# Side-chain swaps in a minibinder against a SUKH-3 domain protein

The target was a SUKH-3 domain containing protein from Nocardia cyriacigeorgica.

Target sequence: MTNLSWPSQITAEVVTRAGWSPERKIDIQPWLDDLGSQGFSFSQYAIDVLTSFGGLRIPPQKIEGALYAGTEIEFDPMEVGDGMRERYVNIESRLGQRLSPLADCGGESSLLIAENGSILQDWSGGIRLLGKTFPDALDLAIRRHKWPVSVVEFGKDEE

Starting binder sequence: DTLAEQIVLRVFARLREIGYEPTFSVDEVIRQYLQVMRVQGGEEDKTDAELREMLEEKVKDPAHAAGFEALLEEQFKAAAEDAEAFRQ

Predicted structure:
């Protein structure tokens, strides 16, 4: 992700403060091996995002005009995906998209990367679209300036 | 239906007139607006039940009802565009 263009200066500053740089690359092979053995598959886009952002923690951001409370965003796909394959097989079937784990949001929800490059949020009420690209989705997750689109709504019986 | 729910249903009807089938339930829309009340209205320590009661009282005022309705239309028109793009 060496040539990302952030949708806002706010998000550019936030990620830089959290330790991100265009040159950042980490070894994610242990995650690919472990989560892959559980049945997850990772698109090249997912690999690129995790290689760049994996291990980062973005503290909750206080943003004027936010529509909902912020959380910490921790790019730890093991926290999201370990033991969760059955859940995501079911969600993949409903969406028609393969999903790979991306980040934990304050222990309250999880972020996932769809095979089409979209970033989705798994929360208690369903699945929301945060953005069609990672920069757009992270900008929404940080600034919270609009409601994420619901793409799956869970009924009580679906839990 | 509560007054807030009637407003949401009215917004849904207008969205359908322009070709958008809402992907949110009425209850989900209300739950999302309660978060706006928490964050922007300084009501972070209120329960959902308390906020639902407060919302019902607030929308008795036509100006607040109109503001609530306008926010919903803005957010859901943007959401309809994003949902369509996602499915393609």
């Amino acid at each position: 992700m060496t040539n990302l263009s952030w949708p806002s200066q706010i998000t550019a500053e936030v990620v830089t403060r959290a330790g991100w740089s265009p040159e950042r690359k980490i070894d994610i092979q242990p995650w690919l091996d472990d989560l892959g053995s559980q049945g997850f598959s990772f698109s090249q886009y997912a690999i690129d995002v995790l290689t760049s952002f994996g291990g980062l923690r973005i503290p909750p951001q206080k943003i004027e005009g936010a529509l909902y409370a912020g959380t910490e965003i921790e790019f730890d796909p093991m926290e999201v995906g370990d033991g969760m394959r059955e859940r995501y097989v079911n969600i993949e079937s409903r969406l028609g998209q393969r999903l790979s784990p991306l980040a934990d949001c304050g222990g309250e929800s999880s972020l996932l990367i769809a095979e089409n490059g979209s970033i989705l949020q798994d929360w208690s009420g369903g699945i929301r679209l945060l953005g069609k690209t990672f920069p757009d989705a992270l900008d929404l997750a940080i600034r919270r300036h609009k409601w994420p689109v619901s793409v799956v709504e869970f009924g009580k019986d679906e839990e | 239906d509560t007054l807030a729910e009637q407003i949401v249903l009215r917004v849904f009807a207008r969205l359908r007139e322009i070709g958008y089938e809402p992907t949110f339930s009425v209850d989900e829309v209300i739950r999302q607006y309660l978060q706006v009340m928490r964050v922007q209205g300084g009501e972070e320590d209120k329960t959902d039940a308390e906020l639902r009661e407060m919302l019902e009282e607030k929308v008795k005022d036509p100006a607040h009802a109109a503001g609530f309705e306008a926010l919903l239309e803005e957010q859901f028109k943007a959401a309809a565009e994003d949902a369509e793009a996602f499915r393609q």

Every structure here was modelled, and every verdict on binding is a prediction from those models, not a measurement.

## Leu71Tyr

The first mutant, Leu71Tyr in the binder's fourth helix, scored far below the starting design. Leu71 had no consistent contact with the target, and the mutant could not be placed reliably, so the contacts did not explain the drop. The larger ring may have disturbed the binder's own packing.

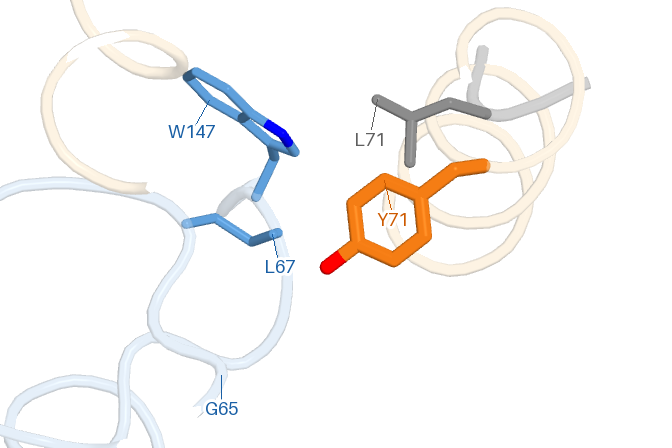
Leu71Tyr near target Gly65, Leu67 and Trp147, with the old side chain gray, the new one orange and target residues blue. Throughout, dashed lines are the polar contacts of just the one model drawn; the description keeps to bonds found in a majority of the models.

## Ser25Gly and Gln32Phe

Pairing Ser25Gly in a loop with Gln32Phe in the second helix weakened the modelled interaction relative to the start. Ser25 had hydrogen-bonded to target Glu153, and Gln32 had rested against target Trp147. The mutant's binding geometry was uncertain. A more flexible loop, an oversized ring or both could have been responsible.

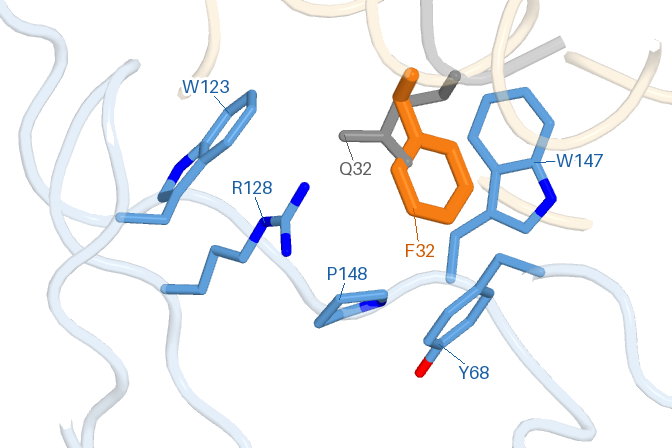
Gln32Phe with target Tyr68, Trp123 and Trp147.

## Val36Gln and Met54Glu

Val36Gln with Met54Glu came out far behind the start in the prediction. Val36, in the second helix, had touched target Leu67 and Trp147 and shared a backbone hydrogen bond with Leu67, while Met54, in the third, had no lasting target contact. No dependable arrangement emerged for the mutant. Both swaps made a hydrophobic position polar, which might have harmed the interface, the fold or both.

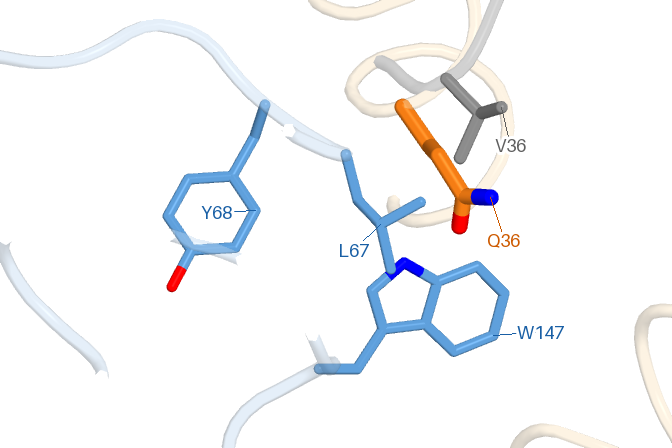
Val36Gln, overlaid on the earlier design's pose, with target Leu67, Tyr68 and Trp147.

## Ala83Leu

With Ala83Leu in the fourth helix, the modelled interaction became much stronger. Alanine had only grazed target Val149, whereas leucine lay against both Val149 and Val151. The longer side chain probably buried hydrophobic surface that a methyl group could not reach. This mutant became the best design so far.

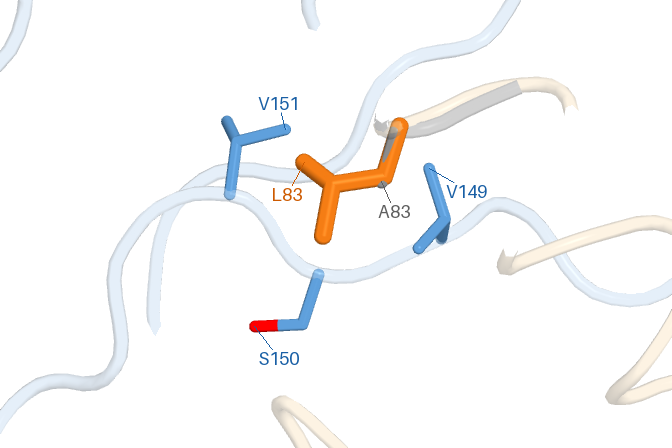
Ala83Leu beside target Val149, Ser150 and Val151.

## Gln35Arg

Added to the Leu83 design, Gln35Arg was predicted to destabilize the complex greatly. Gln35, in the second helix, had only brushed target Leu67 and Tyr68, and the mutant's placement was unresolved. Such light contacts did not account for the loss, though a long, charged side chain may have been hard to accommodate there.

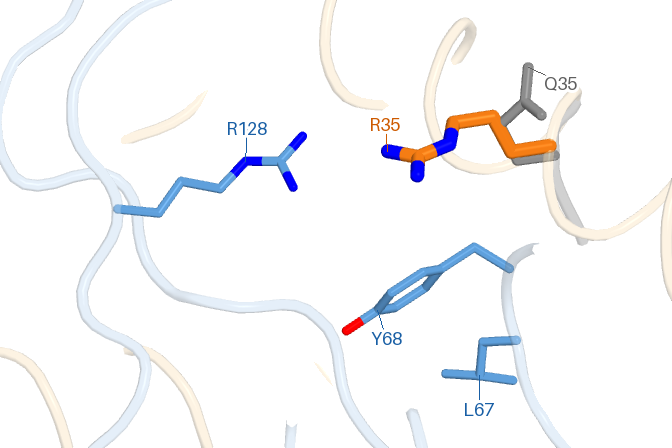
Gln35Arg with target Leu67, Tyr68 and Arg128.

## Gln32Gly

Gln32Gly scored far below the best design so far. The swap removed the side chain that had leaned on target Trp147, and the modelling settled on no reliable complex. Glycine offers almost no packing surface and tends to loosen helices, so either effect could have mattered.

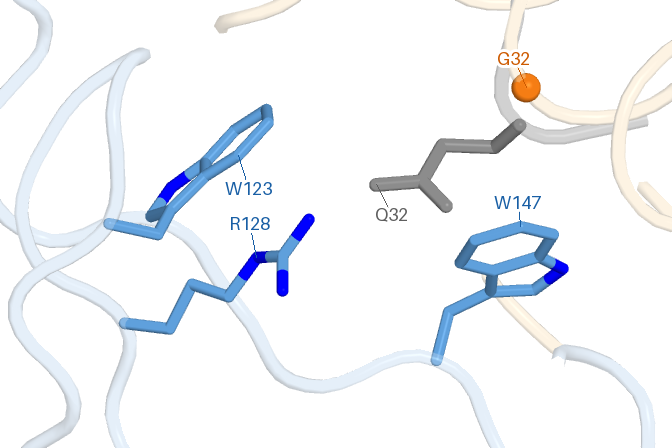
Gln32Gly near target Trp123, Arg128 and Trp147.

## Thr23Arg and Leu72Val

The predicted effect of Thr23Arg with Leu72Val was strongly negative. In the binder's loop, Thr23 had hydrogen-bonded to the backbone of target Ser150; arginine instead reached the backbone of target Val151 and formed a salt bridge with Asp157. In the fourth helix, shortening Leu72 nearly removed its contact with target Trp147, although binder Val29 and Leu71 now met that ring. The new polar bonds may not have repaid the lost leucine packing, but neither swap was tested alone.

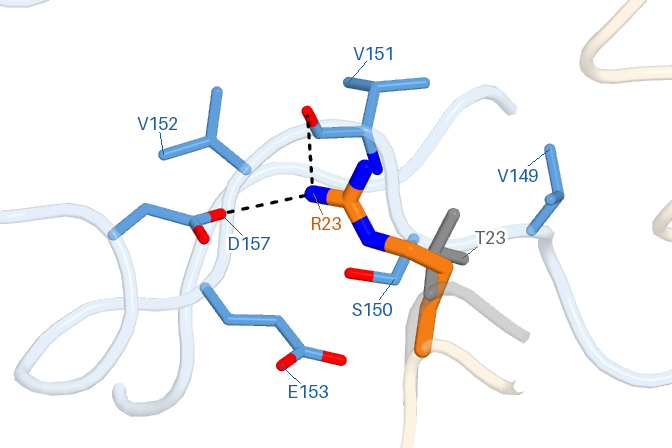
Thr23Arg with target Ser150, Val151 and Asp157.

## Gln40Ile

Gln40Ile, in the second helix, made the modelled interaction much weaker. Glutamine had hydrogen-bonded to the backbone of target Gly65 and Ala66, which an isoleucine side chain cannot do. The mutant had no trustworthy placement, but the result suggested that those bonds helped hold the helix against this target loop.

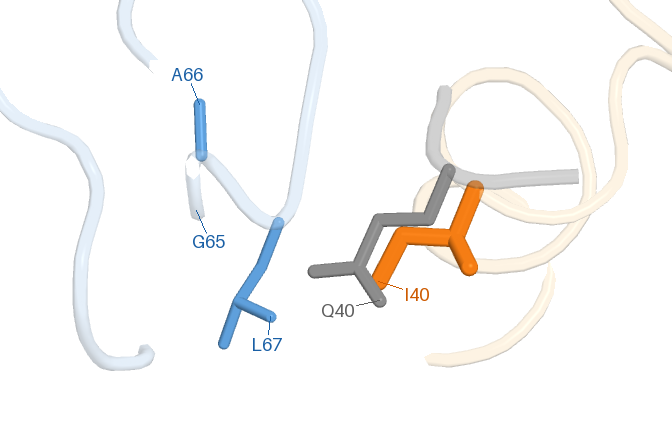
Gln40Ile beside target Gly65, Ala66 and Leu67.

## Thr23Val

Thr23Val came out ahead in the prediction. Replacing threonine's hydroxyl with a methyl traded the hydrogen bond to target Ser150 for nonpolar contact with Val149. Binder Phe24 also gained contact with target Trp147 and Pro148, and binder Val29 with Trp147, while binder Phe76 lost its contact with that ring. Valine may have helped the loop settle onto this hydrophobic patch. The swap joined Ala83Leu in the best design so far.

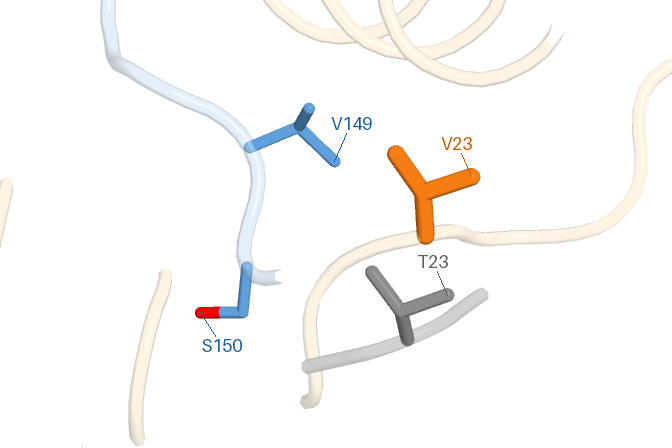
Thr23Val next to target Val149 and Ser150.

## Phe86Gln

Phe86Gln was predicted to destabilize the complex severely. From the fourth helix, Phe86 had nestled among Ser118, Leu120, Leu129 and Val151 on the target's strands. Where the mutant would sit was unclear, but a polar amide was probably a poor substitute for an aromatic ring in this largely hydrophobic site.

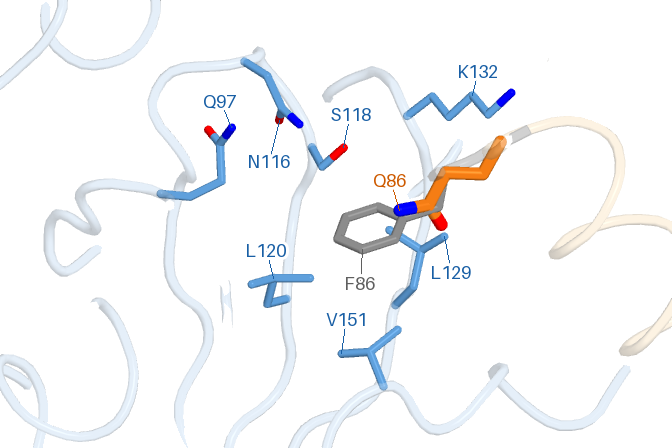
Phe86Gln among target Ser118, Leu120, Leu129 and Val151.

## Glu28Lys

The charge reversal Glu28Lys, in the second helix, scored below the best design so far. Glu28 had sat near the similarly negative target Glu153. Lysine formed salt bridges with target Glu153 and Glu159 and a hydrogen bond to the backbone of Phe154. However, binder Val23 lost target Val149, and binder Phe24 shifted from target Trp147 and Pro148 to Ser150 and Glu153. Salt bridges compete with water, and these may have been worth less than the loop's earlier packing.

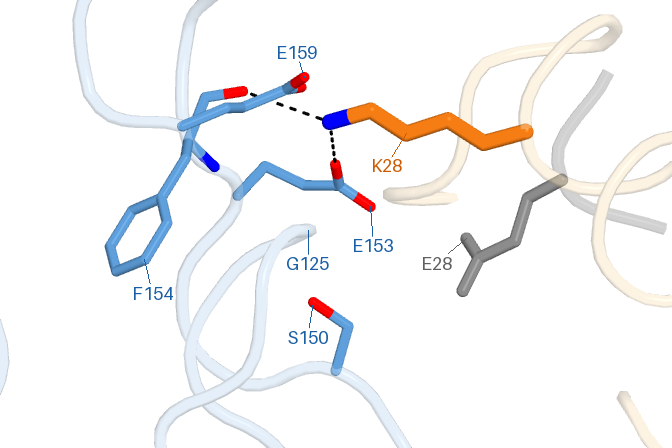
Glu28Lys with target Glu153, Phe154 and Glu159.

## Ala79Val

Ala79Val, in the fourth helix, had a large negative predicted effect. Valine kept alanine's contact with target Val149 and added Lys146, while binder Gln40 lost its packing against target Gly65. These modest changes did not readily explain the result. Valine branches close to the backbone and may have crowded the site or strained the helix.

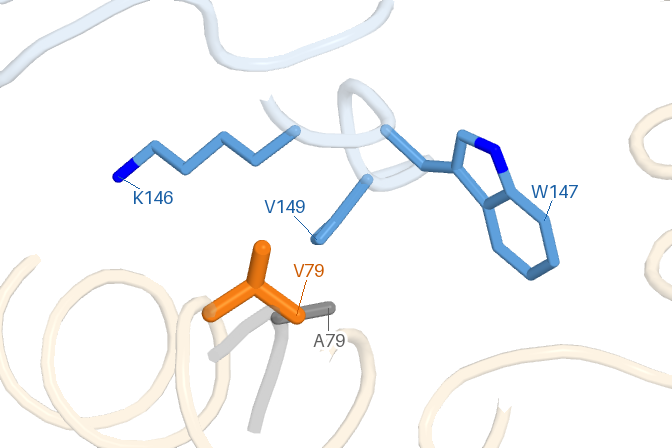
Ala79Val near target Lys146, Trp147 and Val149.

## Val39Met and Ala85Asn

The modelled interaction weakened when Val39Met was combined with Ala85Asn. In the second helix, methionine met the same target residues as valine: Ala66, Tyr68 and Ala69. In the fourth, Ala85 had rested on target Lys132 and hydrogen-bonded to it through the binder's backbone, but asparagine hardly reached it. Despite some new contacts elsewhere, binder Val23 and Phe24 lost their packing on target Val149, Trp147 and Pro148. Neither swap could be blamed individually.

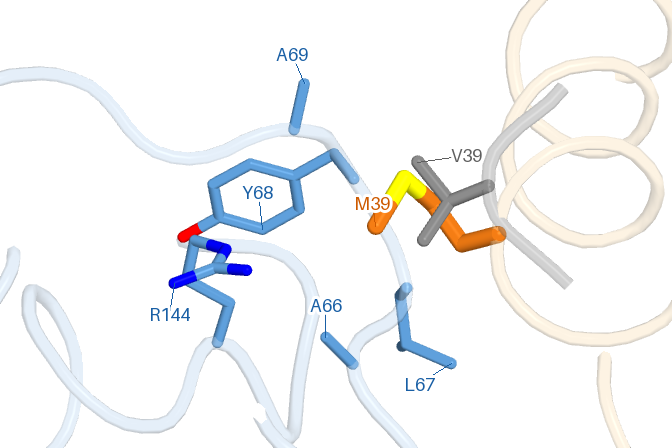
Val39Met beside target Ala66, Tyr68 and Ala69.

## Ala79Gln and Ala85Ile

Together, Ala79Gln and Ala85Ile came out behind in the prediction. Gln79 kept contact with target Val149, added Pro148 and hydrogen-bonded to the backbone of Trp147 and Pro148. Ile85 still touched target Lys132 but lacked the backbone hydrogen bond. Binder Val23 and Phe24 again lost their hold on that Trp147 to Val149 stretch, so the longer glutamine may have competed with the loop, though its effect was not isolated.

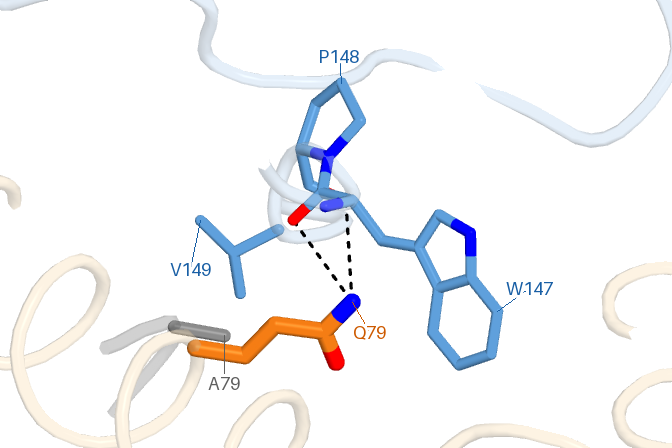
Ala79Gln with target Trp147, Pro148 and Val149.

## Gln32Leu and Phe76Leu

Gln32Leu with Phe76Leu was predicted to stabilize the complex. Leu32 lay against target Trp147 as glutamine had, and Leu76, in the fourth helix, skimmed that ring where Phe76 had no longer made a consistent contact. Binder Gln75 gained a hydrogen bond to the backbone of target His145, while binder Phe24 lost target Pro148. Leucines may have given the tryptophan a better-fitting nonpolar surround, but the credit belonged to the pair. Both were carried forward.

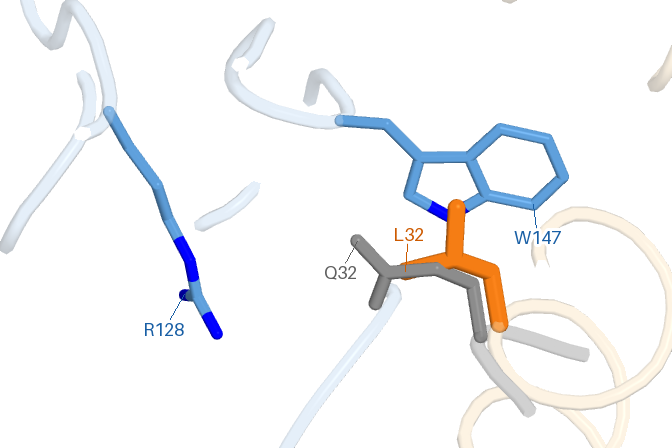
Gln32Leu near target Arg128 and Trp147.

## Phe24Val

The loop swap Phe24Val scored below this new best design so far. Phenylalanine had spanned target Trp147 and Val149, whereas valine made only glancing contact with Ser150 and Glu153. Binder Val23 also lost target Val149, and Gln75 its bond to target His145. Valine was probably too short to stand in for the ring.

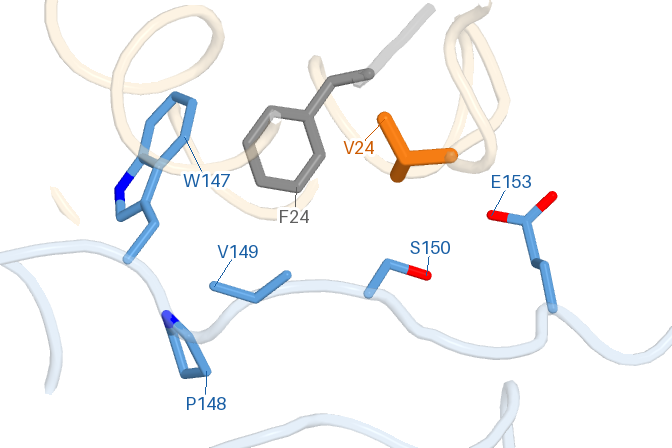
Phe24Val with target Trp147, Val149, Ser150 and Glu153.

## Gln75Lys

Gln75Lys, in the fourth helix, left the modelled interaction essentially unchanged. Lysine kept the contacts with target Leu67 and Trp147 and the hydrogen bond to the His145 backbone, but lost the Lys146 contact and the bond to the Trp147 backbone. Some packing elsewhere also lapsed. Its long chain and hydrogen-bonding tip apparently covered enough of glutamine's role. The swap was not kept.

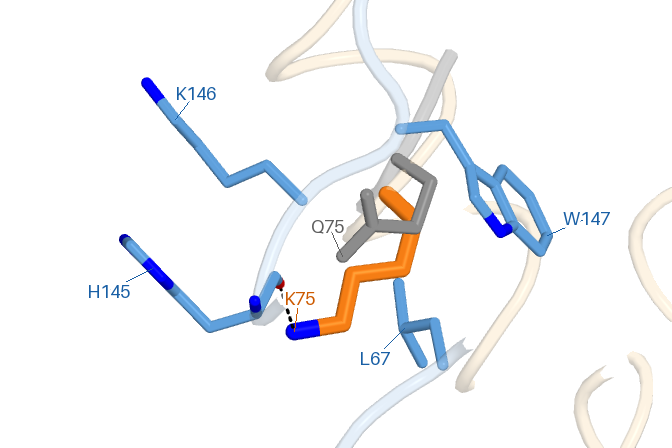
Gln75Lys beside target Leu67, His145, Lys146 and Trp147.

## The final design and what the target favored

The best design overall carried Thr23Val, Gln32Leu, Phe76Leu and Ala83Leu, and came out far ahead of the start in the prediction.

Final binder sequence: DTLAEQIVLRVFARLREIGYEPVFSVDEVIRLYLQVMRVQGGEEDKTDAELREMLEEKVKDPAHAAGFEALLEEQLKAAAEDLEAFRQ

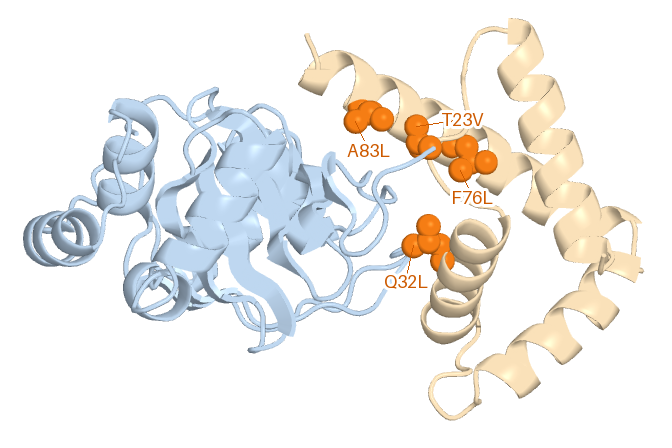
The final complex, with the target pale blue, the binder pale orange and the side chains changed from the start as orange spheres.

The predictions favored hydrophobic coverage of two neighboring target regions. Around target Trp147 and Val149, the binder presented Val23 and an aromatic Phe24 from its loop, with Val29, Leu32, Leu72 and Leu83 from its helices. Against target Leu95, Leu129 and Val151 it placed Phe86. Size mattered locally: leucine did much better than alanine at binder position 83, yet both mutants that enlarged Ala79 fell behind.

Polar side chains appeared most useful where they met the target's backbone, as binder Gln40 did at Gly65 and Ala66, alongside the packing of binder Val36 and Val39. Position 75 accepted either glutamine or lysine.

The predictions argued against glycine at binder position 32, arginine at 35, isoleucine at 40, tyrosine at 71 and glutamine at 86. They also disfavored mutants that gained salt bridges or hydrogen bonds while giving up established packing on target Trp147 and Val149.